The starting design is a 70-residue minibinder that lays its first and third helices against a largely helical site on the CRISPR type I-E protein CasB/Cse2, from an unclassified Variovorax.

Target sequence: MTPPNPSLSAANIVVSAIFALKASRNPEYFRLRRGSEALHAMFEPTFPQTRQALSAAGHRVRDENLACALLLLPHVGQGKASLGQALGDKKHPYSALRFQQLVTAEGPEELFTHVHRAIRFVEGQVSPFSIADLALNWTEGYADVLRKRLVADYHSVKLTAA

Starting binder sequence: MKKKNYTEKEKKDFKSLAKAAAEIYVNIAGIKDEKKAKKLKKKFSEIADESIENGLSLEDFLEKLYKYLE

In silico complex, binder last:
């Protein structure tokens, strides 16, 4: 099995869906932006459309994680930094207590609460691809990988080549 | 960050992303006119070619597509 094409990653697909809603001024975009619970995302027509696009590209994403991504991305601007990098900004760092609460979140519903607050702190100046990757993959089997990456980025520690 | 010349596989990745992004937009924007959809797909492919030539990252290319749609 060859690895998936990077251009067809789950994060790229979900970011593309939100970009398309915004660009077309679809009312779903504004409803997602106001939403705070998984059902708010799951009832939007974009949810099954995006799930189908993910499935067609060979991605299996849990409904709760997809909902988390769709609810967070309307708050994200066009920044380039990872969430950890943005929160670890030397001039205006996100508080260590709030960062710890984010990193220790259990499941995508708790993650949404803390990342939503963090995105507001950085005024949306964070990579949408970083946010999508975080939300989509915050699972029992993978979240620890993401936690380690967040911590390293927050402290401006470069990961050694693996 | 600057990117240099892309391999043929990387160029194919840009073109695949352009096609996927156009299909997603057509569905979400409710574009039912096949002529309009084909024109959009062609434009996205042209932006991918330009992005390859300019050495843009895949993420920068996607953002460029988004700005074109605005």
């Amino acid at each position: 099995m060859t690895p998936p094409n990077p251009s067809l990653s789950a994060a790229n697909i979900v970011v593309s869906a939100i970009f398309a809603l915004k660009a077309s001024r679809n009312p779903e975009y504004f409803r997602l932006r106001r939403g705070s619970e998984a059902l708010h995302a799951m009832f939007e027509p974009t949810f099954p459309q995006t799930r189908q696009a993910l499935s067609a590209a060979g991605h299996r994403v849990r409904d709760e994680n997809l909902a988390c991504a769709l609810l967070l991305l309307p708050h994200v601007g066009q920044g380039k930094a990872s969430l950890g990098q943005a929160l670890g900004d030397k001039k205006h760092p996100y508080s260590a207590l709030r960062f710890q609460q984010l990193v220790t979140a259990e499941g995508p519903e708790e993650l949404f609460t803390h990342v939503h607050r963090a995105i507001r702190f950085v005024e949306g100046q964070v990579s949408p691809f970083s946010i999508a990757d975080l939300a989509l993959n915050w699972t029992e089997g993978y979240a620890d990988v993401l936690r380690k990456r967040l911590v390293a980025d927050y402290h401006s520690v470069k990961l050694t080549a693996a | 960050m600057k990117k240099k010349n892309y391999t043929e596989k990387e160029k194919k990745d840009f073109k695949s992303l352009a096609k996927a992004a156009a299909e997603i937009y057509v569905n979400i924007a409710g574009i039912k006119d096949e002529k309009k959809a084909k024109k959009l797909k062609k434009k996205f492919s042209e932006i991918a070619d330009e992005s390859i030539e300019n050495g843009l990252s895949l993420e920068d290319f996607l953002e460029k597509l988004y700005k074109y749609l605005e």

On helix 1, the binder's I24, Y25 and I28 cover the target's S16, A17, A20, L21 and S24. Binder D13 and I28 also make backbone hydrogen bonds, with target S7 and N26 respectively. On helix 3, E59, L62, Y66 and L69 meet the target's N12, F19, A23 and F129, while D60 and E63 form salt bridges with its K80.

All structures and changes in binding here are predicted, not measured. Each round mutates binder residues in the template, the best design so far, and is judged against it.

## Round 1: A29V

In the computational model, does A29V tighten or loosen the complex? It loosens it. A29, on helix 1, only grazes the target's S24, and the valine variant has no reliable placement. A branched side chain may be too bulky here, and valine also suits a helix less well than alanine.

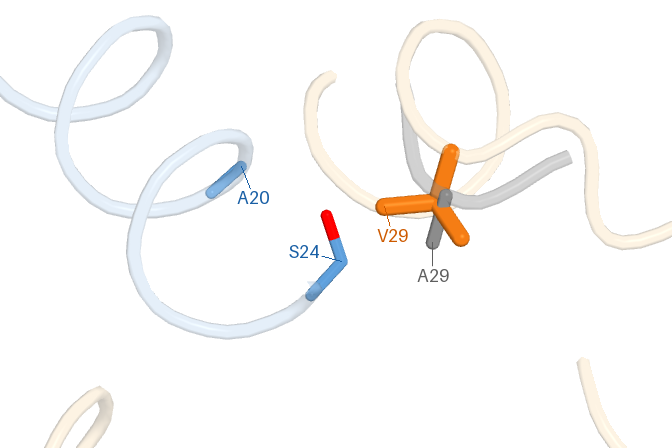
A29V near target A20 and S24, with the old side chain gray, the new one orange and target residues blue. Only one of the repeated predictions is pictured each time, with dashes for its possible hydrogen bonds; the description keeps to bonds found in a majority of the models.

## Round 2: Y66R

Is Y66R predicted to help, hurt or make no difference? It hurts. Y66, on helix 3, rests against the target's F19. Arginine replaces that pairing of rings with a flexible, charged side chain, probably a poorer partner, and the binder's position becomes uncertain.

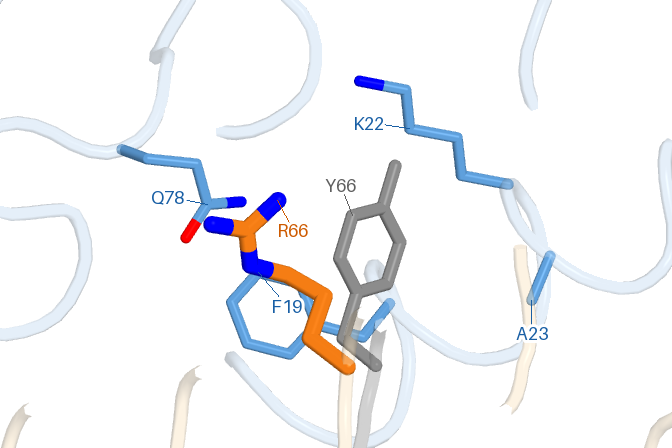
Y66R, overlaid on the earlier design's pose, with target F19, K22, A23 and Q78.

## Round 3: N27G

What should we expect of target engagement after N27G? Probably weaker engagement. N27 merely brushes the target's Q49, so little contact is at stake, yet the variant finds no dependable pose. Glycine's flexibility may unsettle helix 1 right beside I28.

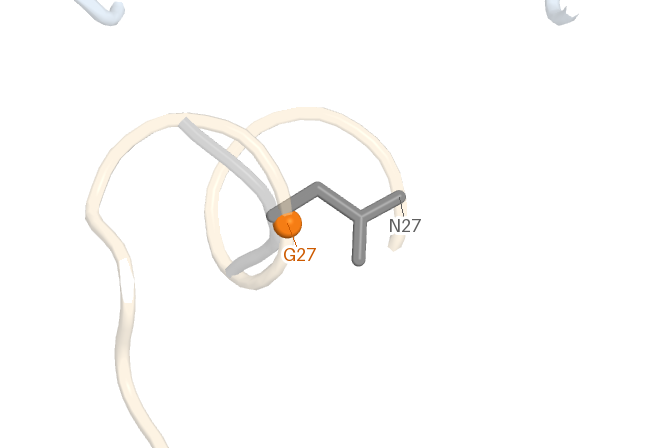
N27G, with no target residue close enough to be drawn.

## Round 4: D13Y/Y66M

After D13Y/Y66M, does the modelled binder hold the target more or less avidly? Less avidly, it seems. In the template, D13 lies against the target's S7 and Y66 against its F19. The variant adds a ring at the first site, removes one at the second, and cannot be placed with confidence. Either change could be responsible.

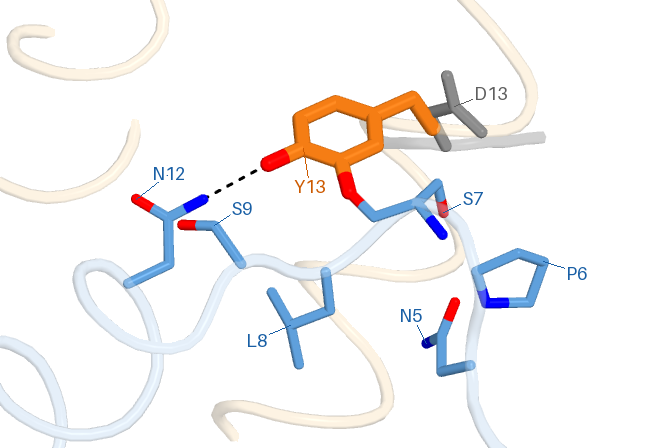
D13Y with target N5, P6, S7, L8, S9 and N12.

## Round 5: I24W

In which direction does I24W push predicted binding? Sharply downward. I24 sits on the target's S16 and A17, small residues that allow the helices to approach closely. Tryptophan's broad double ring is probably too large for that space, and no convincing complex emerges.

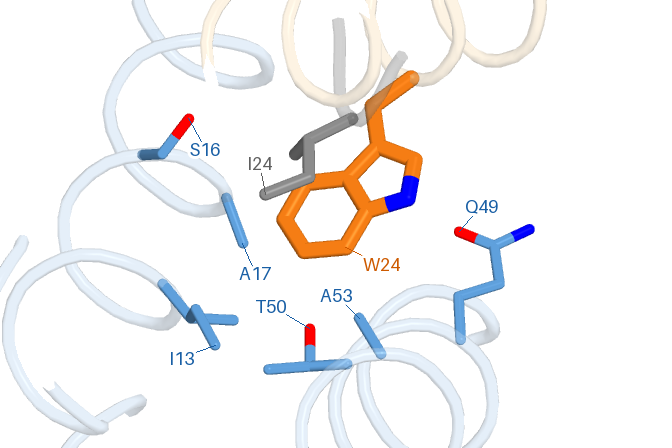
I24W with target I13, S16, A17, Q49, T50 and A53.

## Round 6: A29R

Does A29R tighten or loosen the modelled complex? It loosens it greatly. Alanine's light touch on the target's S24 gives way to a long, charged side chain, and the pose is left unresolved. As with valine, a shortage of room is plausible.

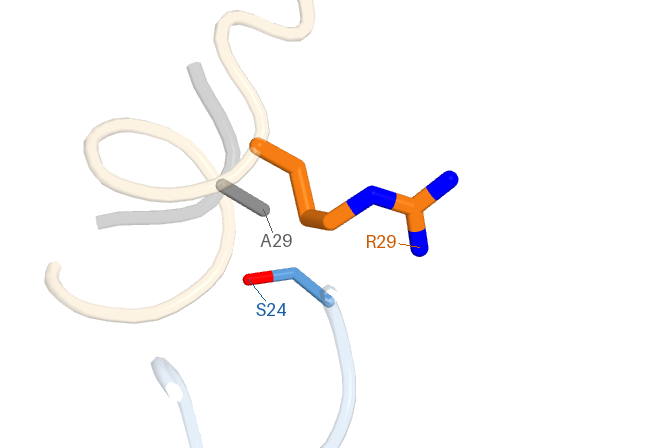
A29R beside target S24.

## Round 7: E59Q

How does E59Q rate in the prediction: helpful, harmful or neutral? Harmful. E59, on helix 3, leans on the target's F129. Glutamine keeps the shape but drops the charge, and the placement becomes doubtful. The acid may matter because the target's K80 is nearby, although E59 itself shows no salt bridge.

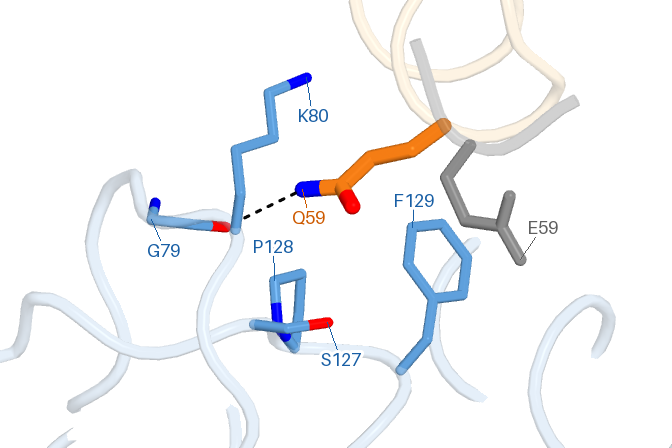
E59Q with target G79, K80, S127, P128 and F129.

## Round 8: E70Q

What is the predicted consequence of E70Q for engagement? Probably a weaker hold. E70, the binder's last residue, lies beyond helix 3 and makes no lasting contact with the target. The variant has no trustworthy pose, and the contacts do not explain why.

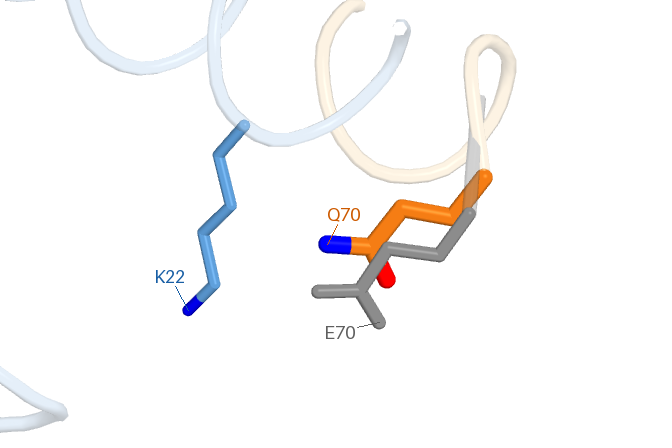
E70Q near target K22.

## Round 9: Y25A

With Y25A, is the binder expected to bind more or less avidly? Far less avidly. Y25 spreads from helix 1 over the target's A20 and S24. A methyl group can hardly cover the same surface, which probably explains why the model no longer settles on a pose.

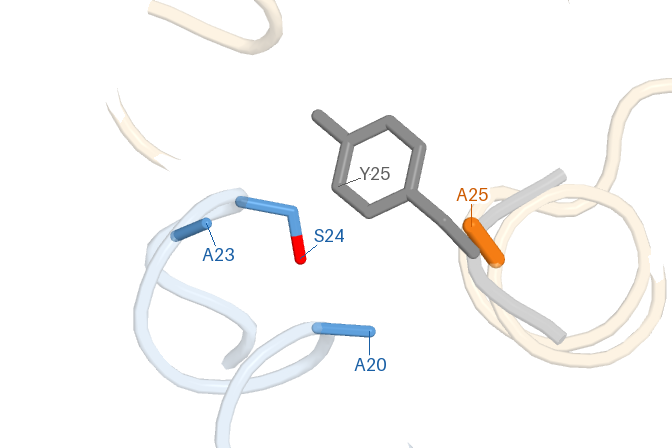
Y25A with target A20, A23 and S24.

## Round 10: E59R

Which way does E59R move computed binding? Steeply downward. The side chain beside the target's F129 now has its charge reversed, and the complex is poorly defined. Since reversal costs more than neutralization did, we can infer a preference for negative charge, perhaps owing to the target's K80.

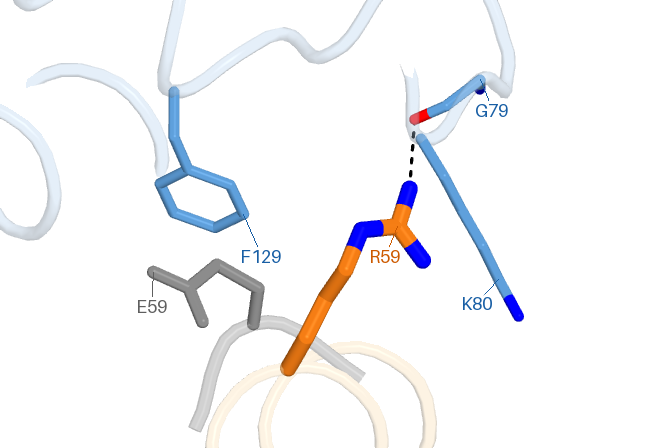
E59R with target G79, K80 and F129.

## Round 11: E70L

In the model, is the complex tighter or looser with E70L? Looser. The terminal glutamate has no steady target partner to lose, yet the leucine variant lacks a secure placement. Both replacements so far remove an acidic side chain, but the contacts offer no explanation.

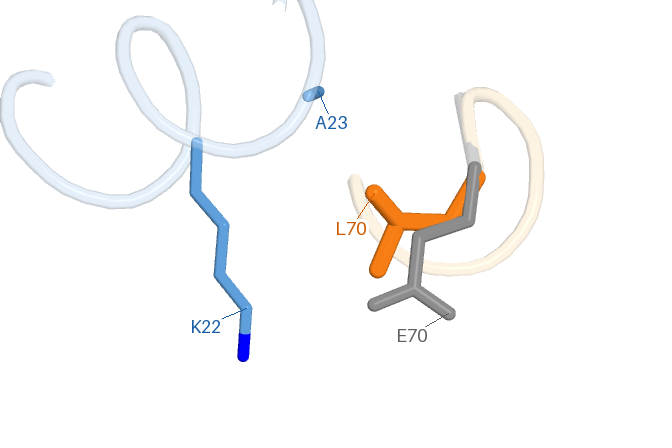
E70L near target K22 and A23.

## Round 12: Y66T

Does the prediction count Y66T as a help, a harm or neither? A large harm. Threonine is short, polar and a poor helix former, so it probably cannot replace tyrosine's ring against the target's F19. The binder is left without a clear position.

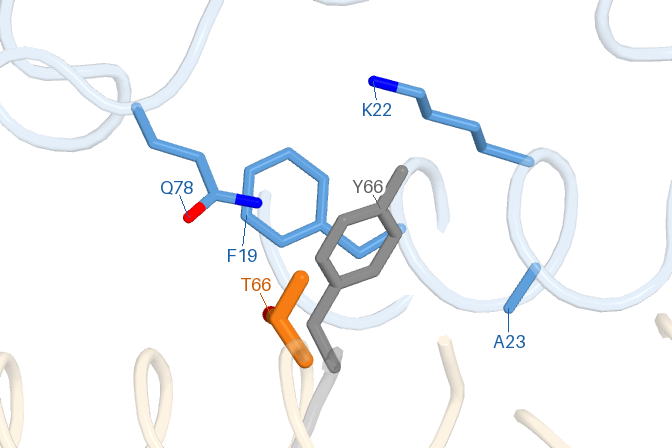
Y66T with target F19, K22, A23 and Q78.

## Round 13: A29Q

How is engagement predicted to respond to A29Q? It probably becomes much weaker. Glutamine could in principle hydrogen-bond to the target's S24, which alanine only skims, but no reliable pose appears. Branched, charged and neutral polar replacements all lose, suggesting that this position needs to stay small.

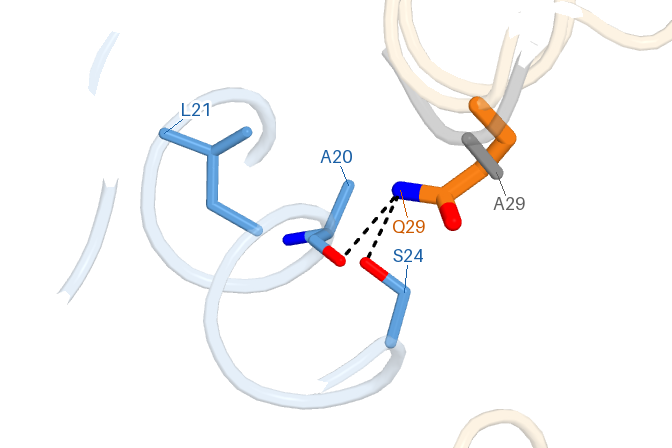
A29Q with target A20, L21 and S24.

## Round 14: L62Q/Y66F

After L62Q/Y66F, is modelled binding more or less avid? More avid, it seems. On helix 3, L62 offers only nonpolar contact to the target's N12 and F129. Q62 keeps F129 and adds hydrogen bonds to N12, including its backbone, and to S16.

F66 retains the ring, sheds the hydroxyl, and touches the target's S16 and A20 as well as F19. Binder E63 also comes against F19. Both mutations look chemically suitable, but arriving together, neither can claim the credit. Both enter the template.

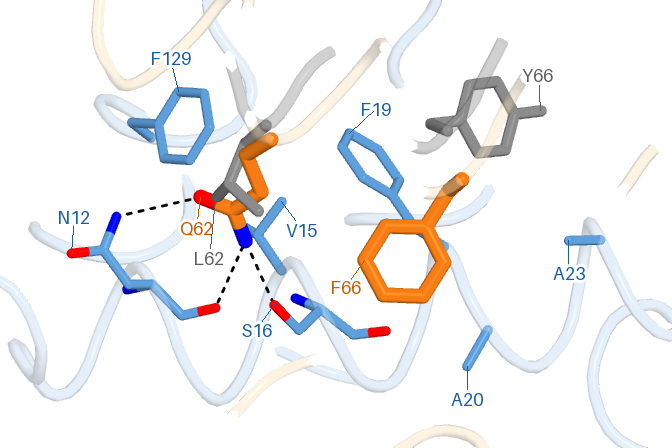
L62Q/Y66F with target N12, V15, S16, F19, A20, A23 and F129.

## Round 15: I24L

Where does I24L send predicted binding? Strongly upward. Leucine keeps isoleucine's contacts with the target's S16 and A17 and also reaches A53. It has the same volume but branches farther from the backbone, which probably fits a space that tryptophan overfills. L24 is carried forward.

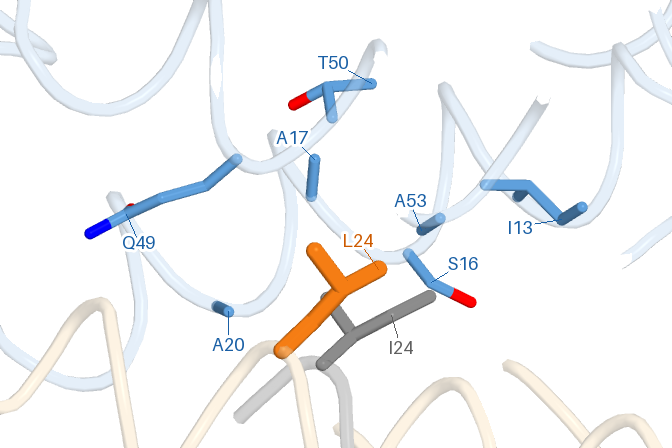
I24L with target I13, S16, A17, A20, Q49, T50 and A53.

## Round 16: E70Q

On the current template, does E70Q tighten or loosen the computed complex? It tightens it. Neither glutamate nor glutamine holds a steady target contact here, so the interface does not explain the gain. The same mutation loses in round 8, so its effect appears to depend on the rest of the design. Q70 joins the template.

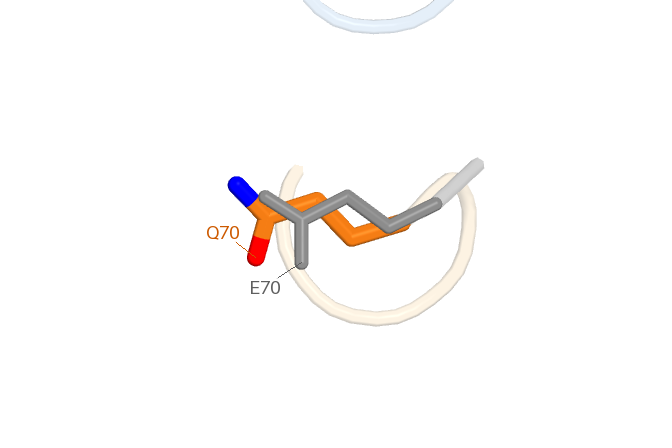
E70Q, with no target residue near enough to be drawn.

## Round 17: Q62V

Is Q62V expected to help, hurt or be neutral? It is roughly neutral. Valine gives up the hydrogen bonds to the target's N12 and S16, but still touches N12 and F129 and adds F19. Binder F66, which in this template lies against target F19, K22 and A23, trades the last two for S16 and A20.

Nonpolar contact may make up for the lost hydrogen bonds, which evidently are not essential in the model. The template keeps Q62.

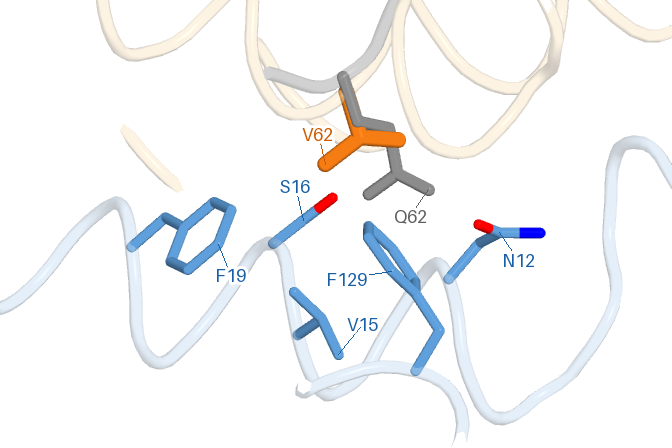
Q62V with target N12, V15, S16, F19 and F129.

## Round 18: Y25L

What does the model predict for engagement after Y25L? Probably a far weaker hold. Leucine is hydrophobic, but it lacks the flat ring and hydroxyl that tyrosine brings to the target's A20 and S24, and the pose becomes unreliable. Together with Y25A, this suggests a need for tyrosine's reach or shape.

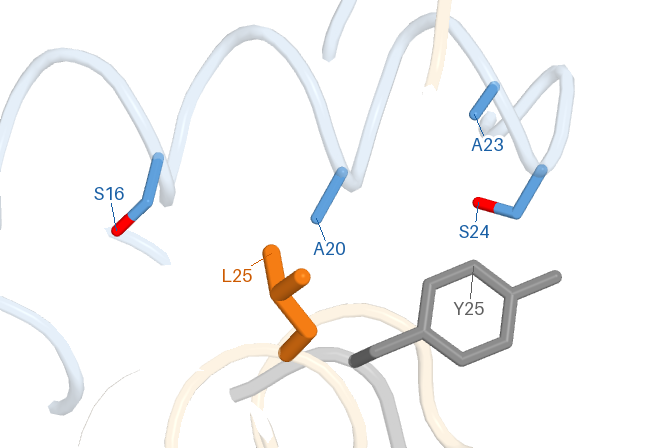
Y25L with target S16, A20, A23 and S24.

## Round 19: A21Y/F66L

With A21Y/F66L, is the binder predicted to bind more or less avidly? Much less avidly. A21, on helix 1, just reaches the target's S16, while F66 covers its F19, K22 and A23. Tyrosine may crowd the first site and leucine may underfill the second, but the variant has no firm pose and the two effects cannot be separated.

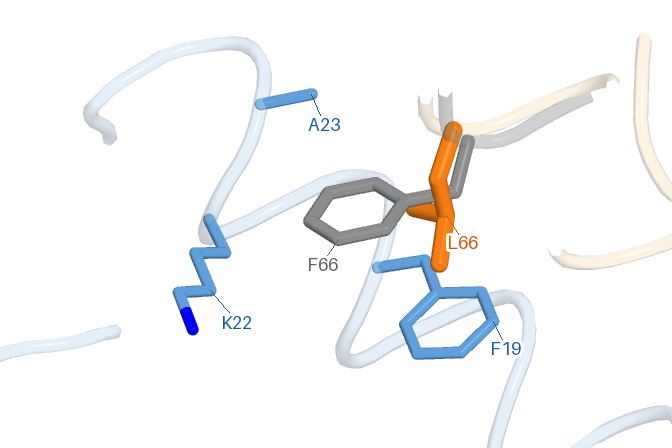
F66L, overlaid on the earlier design's pose, with target F19, K22 and A23.

## What the target wants

The best design is the template from round 16, carrying I24L/L62Q/Y66F/E70Q. It is predicted to bind far better than the starting design, with a confidently modelled interface.

Final binder sequence: MKKKNYTEKEKKDFKSLAKAAAELYVNIAGIKDEKKAKKLKKKFSEIADESIENGLSLEDFQEKLFKYLQ

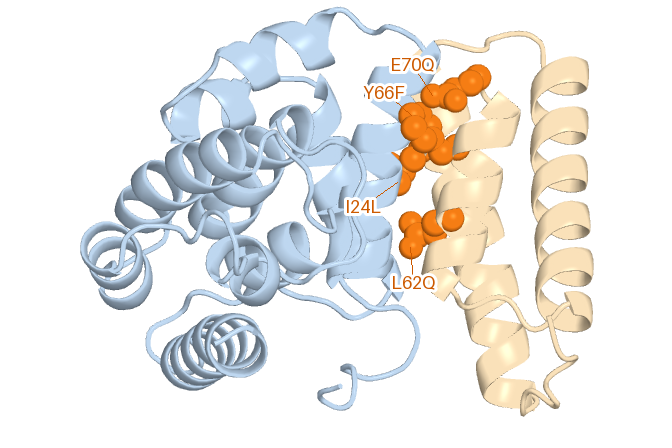
The final complex, with the target pale blue, the binder pale orange and the side chains that differ from the start as orange spheres.

On the binder's helix 1, the predictions favor close hydrophobic coverage of small target residues: leucine at 24 against S16, A17 and A53, tyrosine at 25 over A20 and S24, and I28, never varied, against A17, A20, L21 and N26. Binder D13 and L17 extend the interface to the target's S7, L8 and N12.

On helix 3, they favor an aromatic ring at 66 against the target's F19, and glutamine or valine at 62 beside its N12 and F129, with L69 resting on A23. They also favor an acid at 59, next to the D60 and E63 salt bridges with target K80. Glutamine at 70 helps only in the later template, for reasons the contacts leave open.

The predictions argue against tryptophan at 24, smaller side chains at 25, glycine at 27, enlarging A29, removing or reversing the charge at 59, and giving up the ring at 66.